Antibody Fv variants against a staphylococcal YpoC-like domain

The binding site on this YpoC-like domain-containing protein from Staphylococcus poses a mixed chemical problem. Aliphatic side chains, mostly on helices, lie near acidic residues, while neighbouring loops present histidines, basic side chains and exposed backbone. A binder must cover nonpolar surface and compensate for the water it strips from polar groups.

Target sequence: MIDYKSQFLDLEHQLDALATKRLVGKPPSFELLDDYYHLLISYFKDINHISSIEALDDVHLIIKPFNLEERLTYILQRKHHYMGYQQMKTLKSELIKMHAAYRVRYEDDGAS

Starting Fv: VH: QVQLVQSGAEVKKPGSSVKVSCKASGGSLSDYLFSWVRQAPGQGLEYLGWIVPIFSTTKYNEKFKGRVTITADKSTSTAYMELSSLRSEDTAVYYCARGGSTKYSGDIPLAYWGQGTMVTVSS VL: DVVMTQSPLSLPVTLGQPASISCRSSQSLEDRNGNSYLYWFQQRPGQSPRRLIYKNSIRDSGVPDRFSGSGSGTDFTLKISRVEAEDVGVYYCMQDFSEPPTFGQGTKLEIK

Computed backbone of the complex, before any changes:
Amino acid sequence: MIDYKSQFLDLEHQLDALATKRLVGKPPSFELLDDYYHLLISYFKDINHISSIEALDDVHLIIKPFNLEERLTYILQRKHHYMGYQQMKTLKSELIKMHAAYRVRYEDDGAS
Amino acid sequence: QVQLVQSGAEVKKPGSSVKVSCKASGGSLSDYLFSWVRQAPGQGLEYLGWIVPIFSTTKYNEKFKGRVTITADKSTSTAYMELSSLRSEDTAVYYCARGGSTKYSGDIPLAYWGQGTMVTVSS
Amino acid sequence: DVVMTQSPLSLPVTLGQPASISCRSSQSLEDRNGNSYLYWFQQRPGQSPRRLIYKNSIRDSGVPDRFSGSGSGTDFTLKISRVEAEDVGVYYCMQDFSEPPTFGQGTKLEIK
């Protein structure tokens, strides 16, 4: 079972420490930014029960933020930049909130 | 190693269209940024636009206002650029270029370049 | 569009001597964390362009260490510490901070 929130927190602690040294978007941050991107994509796939992000227009998505394809395009282009990191955090937070709202509405996690 | 092989030279009349292909070998097309850049004879480089095939997203330089269409066929690993309503000023070498992963850069644009396709527009 | 202005446009250099190429942008090419969106390309006679440097100062794989990029804000420099015969060609700076990406006019490096 993947604990996404704990893993995001761990990566964010490390990346935010680099940010205080103005190193996010510099070589010391690149591996952590790759890890963050892969975790984000893994989380997105998991909450939507899909195995691939190929051709998202052809796939039914339970959790789909506005402008998803454009935002993922920006992230792909900029994941090794400070602004890319900010956009990944924003998308992660939106996915978490949208998934929590979906679960309350449709999965009835012990509430009816 | 990634290689981008473009279609052959073309001679076109004003008002017609041209479609240049760019086949990527040695890798998948889908999750990379592909760009089109042109160079008029004796001139500098001019960006036309890009596509990210996995997300089906495109962006075009507004200078070309609807004359440029960039597409991709993931099954053949081929990107395409079509330029319509050709003018003599469109005579140029047209390059495709792919973003590339380096040790630390991920998908930074314009890492690998095709050989170029000469398009000549004359009556 | 962001205007990229190179100088000099023609640069004759004696073999073994240093060369320096300036690029100035009409707006800052740095984000709030100091990440740069400036690139350098080399185009040898009769060849396609080749990316040399991205993020202002990071050399691509296989680029000799005699090439270095520096600068910040709106003012950037490509230096070649010892010019070799294979360095003949045209050098372009480029930005992709703002759409569309734009190139400088090019600097033609020639051997005296």

All structures and rankings here reflect how a predictive model sees the interface, and none is an experimental measurement. Binder residues carry H: (heavy) or L: (light) and are numbered sequentially along each chain; target residues have no prefix. Each variant is made from and compared with the parent sequence, the best design so far, which changes only where stated.

(1) Glutamate in place of L:Asp31 and lysine in place of L:Gly34 alter CDR-L1 residues that graze Met83 and Lys26, respectively. The variant ranks about the same. L:Glu31 hydrogen-bonds to the backbone of Tyr82 and Met83, and L:Lys34 makes a backbone hydrogen bond with Lys26, but these additions bring no evident advantage.

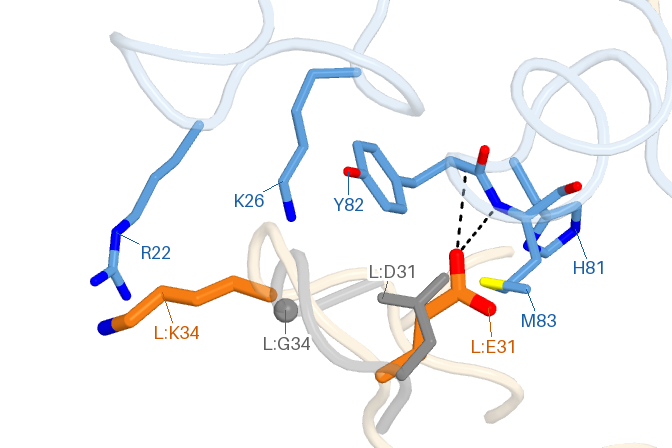
Glutamate in place of L:Asp31 and lysine in place of L:Gly34, with old side chains gray, new ones orange, and target residues including Lys26, Tyr82 and Met83 blue. Here and below, any dashes link polar atoms that lie close in one sampled model; only those that persist from model to model count as bonds in the text.

(2) This variant has tryptophan in place of H:Phe55 and valine in place of H:Ser105. The CDR-H2 phenylalanine rests against Ile53, Leu56, Leu72, Thr73 and Leu76, while the CDR-H3 serine makes a backbone hydrogen bond with His80. It ranks far lower, and the complex cannot be modelled reliably. The indole may be too bulky for this patch, although the valine could also be responsible.

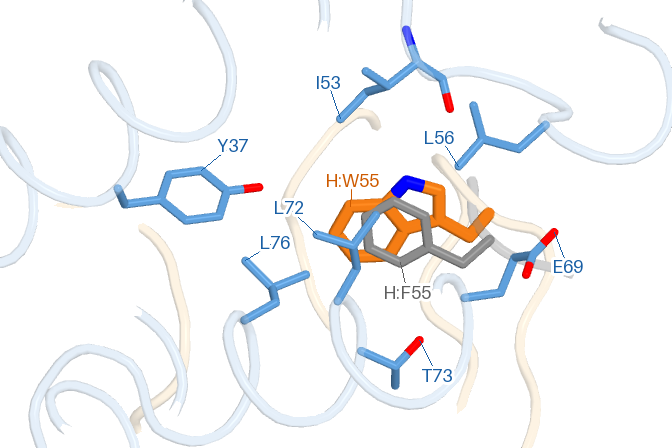
Tryptophan in place of H:Phe55, shown with Ile53, Leu56, Leu72 and Leu76.

(3) Glutamine in place of H:Phe55 is the sole replacement, at the same largely aliphatic patch. The result ranks far worse, with no dependable binding geometry. A polar amide is probably a poor substitute for a hydrophobic group here.

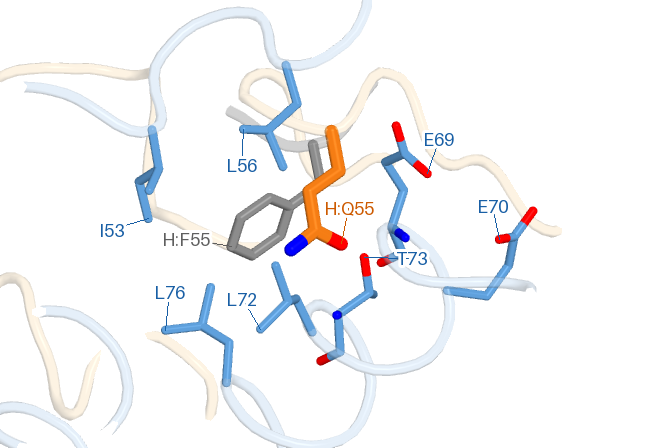
Glutamine in place of H:Phe55, laid onto the parent pose beside Ile53, Leu56, Leu72 and Leu76.

(4) Isoleucine in place of H:Tyr104 accompanies histidine in place of L:Asp31. The tyrosine only brushes Phe30 and His80, as the aspartate does Met83. The pair ranks far lower, and the Fv's placement becomes uncertain. Such marginal contacts do not explain so large a drop.

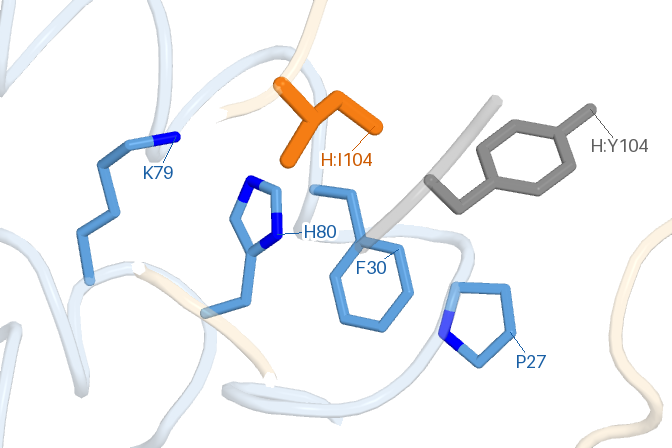
Isoleucine in place of H:Tyr104, laid onto the parent pose beside Pro27, Phe30, Lys79 and His80.

(5) The replacements are tyrosine in place of H:Thr57, which contacts Glu69 and hydrogen-bonds to Thr73, and glutamate in place of L:Tyr37, which lies against Arg78 and His81. This variant ranks worse. H:Tyr57 contacts Glu70 and Thr73 without the hydrogen bond, while L:Glu37 hydrogen-bonds to His81 but leaves Arg78. Either loss could outweigh the contacts gained elsewhere.

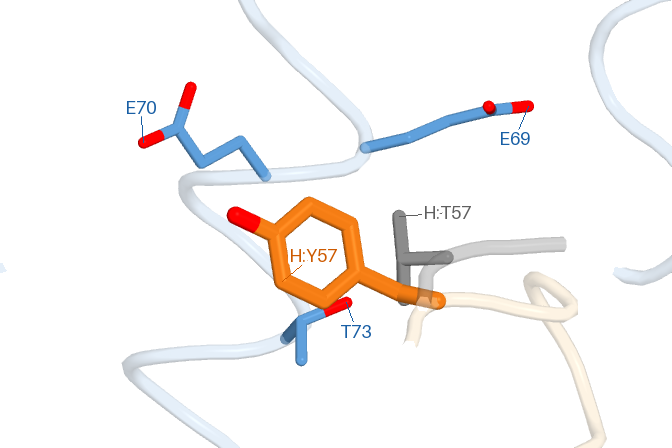
Tyrosine in place of H:Thr57, with Glu69, Glu70 and Thr73.

(6) Asparagine in place of H:Leu33, aspartate in place of H:Tyr104 and glutamine in place of L:Asn33 enter together. The old residues respectively contact Gln77, skim Phe30 and His80, and contact Tyr82. The ranking is essentially unchanged. H:Asn33 hydrogen-bonds to Gln77, and L:Gln33 to the backbone of Ala19, Leu23 and Val24. H:Asp104, however, approaches the target's Asp34, so repulsion may offset these gains.

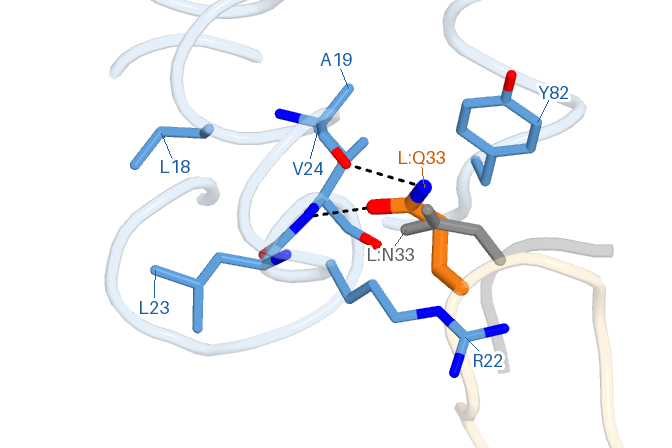
Glutamine in place of L:Asn33, with Ala19, Arg22, Leu23, Val24 and Tyr82.

(7) Glycine in place of L:Asn33 removes a CDR-L1 side chain that lies against Tyr82. The variant ranks higher and becomes the parent sequence. Glycine only grazes Arg22, Val24 and Tyr82, and some light-chain contacts with Phe30 and His81 disappear, while framework H:Lys74 gains a salt bridge to Glu54. Glycine's small size or backbone freedom may let the Fv settle differently.

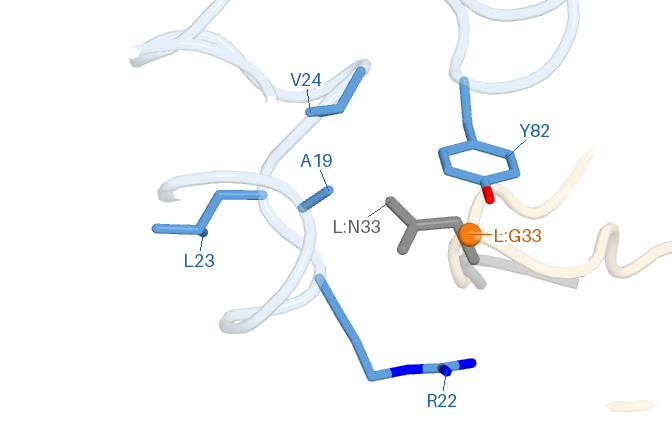
Glycine in place of L:Asn33, near Arg22, Val24 and Tyr82.

(8) Leucine in place of L:Gly33 is paired with phenylalanine in place of L:Tyr39. The glycine lightly touches Arg22, Val24 and Tyr82, and the tyrosine just reaches Arg78 and His81. The combination ranks far worse and yields no trustworthy model of the complex. Leucine may crowd the loop, but its effect cannot be separated from loss of the tyrosine hydroxyl.

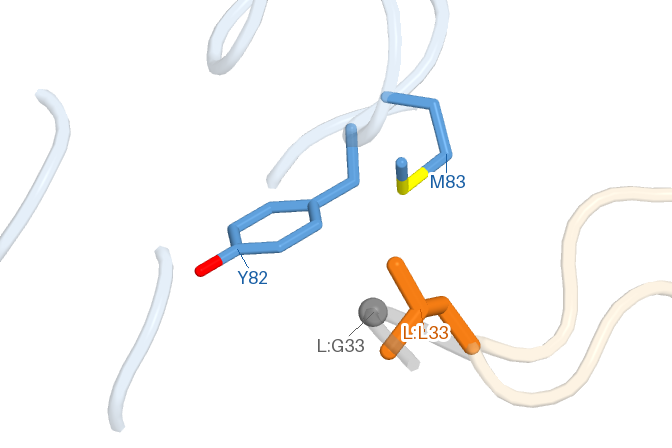
Leucine in place of L:Gly33, with Tyr82 and Met83.

(9) Here asparagine in place of H:Leu33 joins asparagine in place of L:Lys55. The leucine contacts Gln77; the CDR-L2 lysine hydrogen-bonds to the backbone of Gly25 and His80 and lies against His81. Ranking better, this variant becomes the parent sequence. L:Asn55 retains the Gly25 bond, H:Asn33 scarcely reaches Gln77, and H:Val52 now contacts that glutamine. Removing positive charge near the target's basic loops may help, although neither replacement is tested alone.

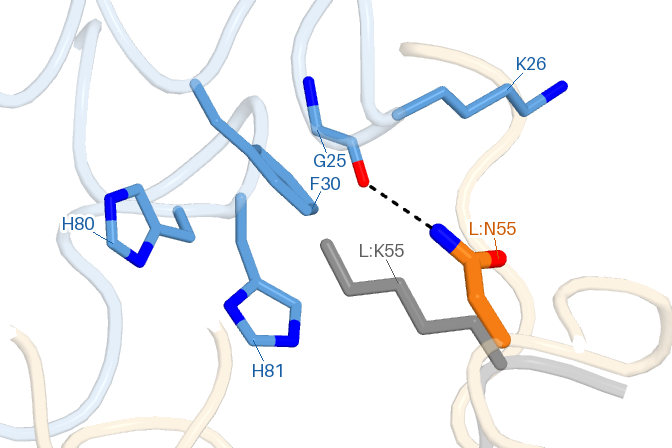
Asparagine in place of L:Lys55, with Gly25, Lys26, His80 and His81.

(10) Asparagine in place of H:Thr57 changes a residue that touches and hydrogen-bonds to Thr73. The variant ranks about level with the parent sequence. Asparagine preserves both interactions, suggesting that either small polar residue serves, even though H:Ser101 and H:Ser105 lose hydrogen bonds to His80.

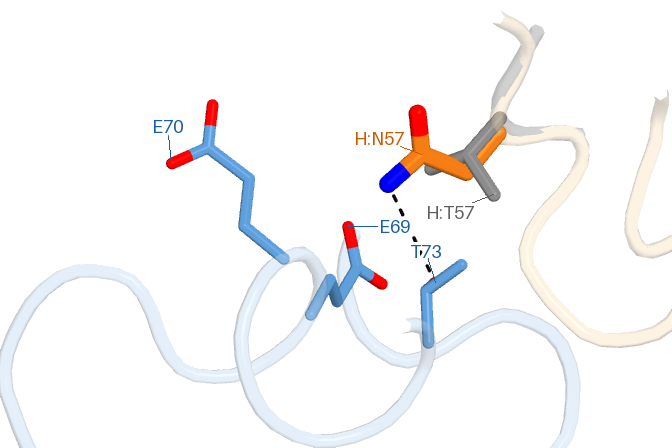
Asparagine in place of H:Thr57, beside Glu69, Glu70 and Thr73.

(11) Threonine in place of L:Tyr37 shortens the side chain lying against Arg78 and His81. This replacement ranks far lower. Threonine keeps His81 but loses Arg78, and CDR-H3 gives up contacts with Phe30 and His80. The aromatic ring probably provides the reach to span Arg78 and His81, perhaps also steadying CDR-H3.

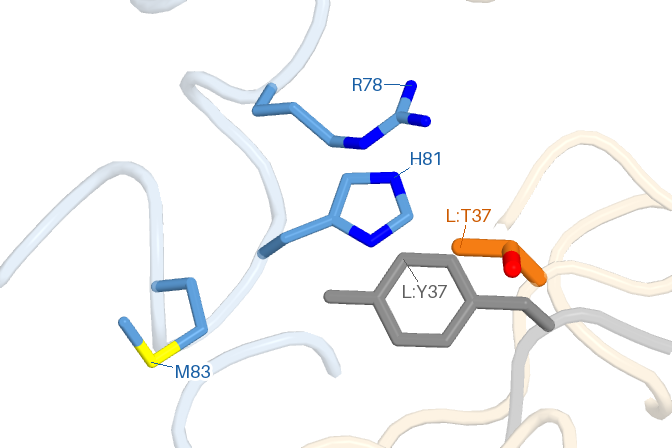
Threonine in place of L:Tyr37, with Arg78, His81 and Met83.

(12) Asparagine in place of L:Gly33 restores the starting residue where glycine skims Arg22, Val24 and Tyr82. The reversion ranks worse. Asparagine contacts Tyr82 and hydrogen-bonds to the Val24 backbone, but H:Ser101 loses its bond to His80 and H:Thr102 leaves Phe30. Together with variant 7, this suggests that the fit glycine allows matters more than extra local contacts.

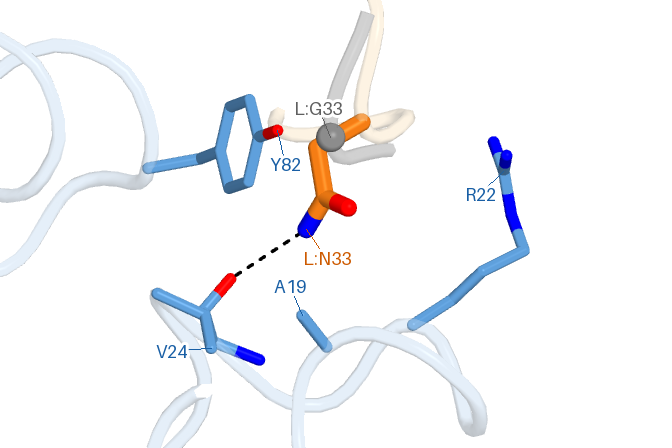
Asparagine in place of L:Gly33, near Ala19, Arg22, Val24 and Tyr82.

(13) The heavy chain receives isoleucine in place of H:Leu29, leucine in place of H:Phe55 and tyrosine in place of H:Ile108. H:Leu29 has no persistent target contact, H:Phe55 covers the aliphatic patch, and H:Ile108 brushes Phe30, His80 and His81. The variant ranks higher and is carried forward as the parent sequence. H:Leu55 keeps the patch contacts except Leu56, while H:Val52, H:Ile54 and H:Asn33 now engage Leu76. H:Tyr108 lies against Phe30 and His81 and hydrogen-bonds to the Gly25 backbone; H:Ile29 remains uninvolved. New aromatic contacts with preserved hydrophobic cover plausibly explain the gain, but individual contributions are unresolved.

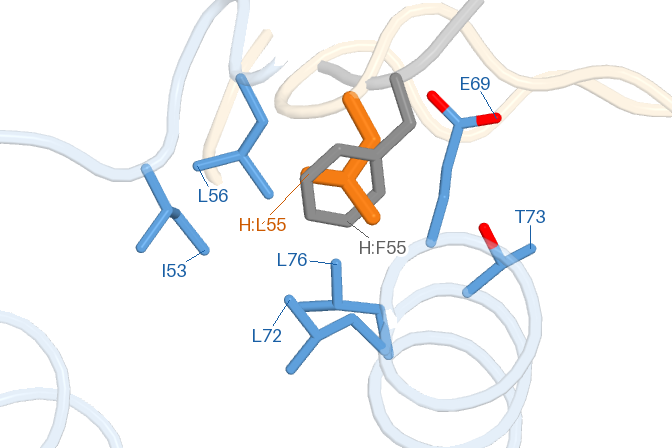
Leucine in place of H:Phe55, with Ile53, Leu56, Leu72, Thr73 and Leu76.

(14) This variant combines asparagine in place of H:Tyr108, alanine in place of L:Gly33 and glutamate in place of L:Tyr37. H:Tyr108 engages Gly25, Phe30 and His81, the glycine grazes Arg22, Val24 and Tyr82, and L:Tyr37 spans Arg78 and His81. It ranks far worse. H:Asn108 only hydrogen-bonds to His81, L:Ala33 contacts Tyr82, and the salt bridge from H:Lys74 to Glu54 disappears. L:Glu37 touches His81 and forms a salt bridge with Arg78, which apparently cannot make up for the combined loss of the rings and the glycine.

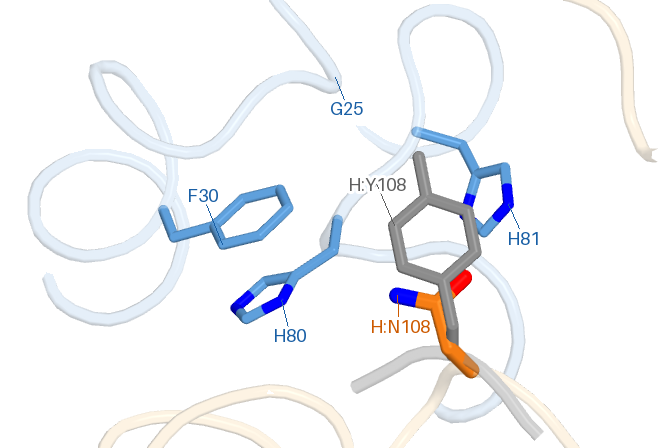
Asparagine in place of H:Tyr108, with Gly25, Phe30, His80 and His81.

The best design is variant 13, which ranks far higher than the start and has a confidently predicted interface. It carries H:Ile29, H:Asn33, H:Leu55, H:Tyr108, L:Gly33 and L:Asn55.

Final Fv: VH: QVQLVQSGAEVKKPGSSVKVSCKASGGSISDYNFSWVRQAPGQGLEYLGWIVPILSTTKYNEKFKGRVTITADKSTSTAYMELSSLRSEDTAVYYCARGGSTKYSGDYPLAYWGQGTMVTVSS VL: DVVMTQSPLSLPVTLGQPASISCRSSQSLEDRGGNSYLYWFQQRPGQSPRRLIYNNSIRDSGVPDRFSGSGSGTDFTLKISRVEAEDVGVYYCMQDFSEPPTFGQGTKLEIK

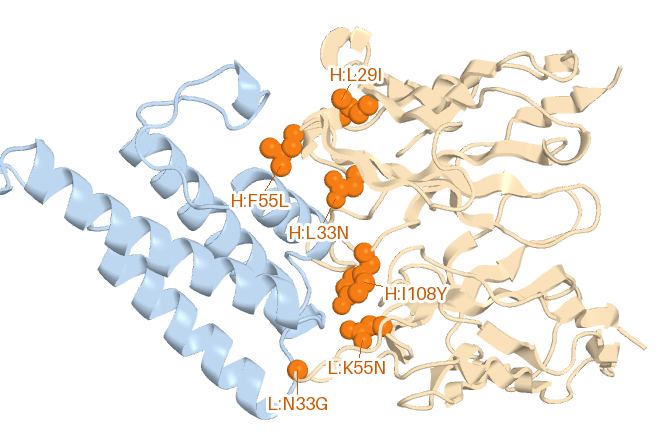
The whole final complex, with the target pale blue, the binder pale orange and side chains that differ from the start as orange spheres.

For this target, the predictions favor hydrophobic cover of Ile53, Leu72 and Leu76, supplied by leucine or phenylalanine at H:55 with support from H:Val52 and H:Ile54. Nearby, threonine or asparagine at H:57 provides a hydrogen bond to Thr73. Across the loops, they favor tyrosine at L:37 against Arg78 and His81, and glycine at L:33. Tyrosine at H:108 and asparagine at L:55, both bonding to the Gly25 backbone, are supported only in combination with other replacements. Modelled salt bridges join L:Asp96 to Arg78, H:Asp107 to Lys79 and H:Lys74 to Glu54, although these positions are never varied.

The predictions disfavor a polar amide at H:55, loss of the ring at L:37 and a return to asparagine at L:33. With less certainty, they also disfavor tryptophan at H:55 and other side chains at L:33. An added hydrogen bond or salt bridge does not by itself ensure a higher rank.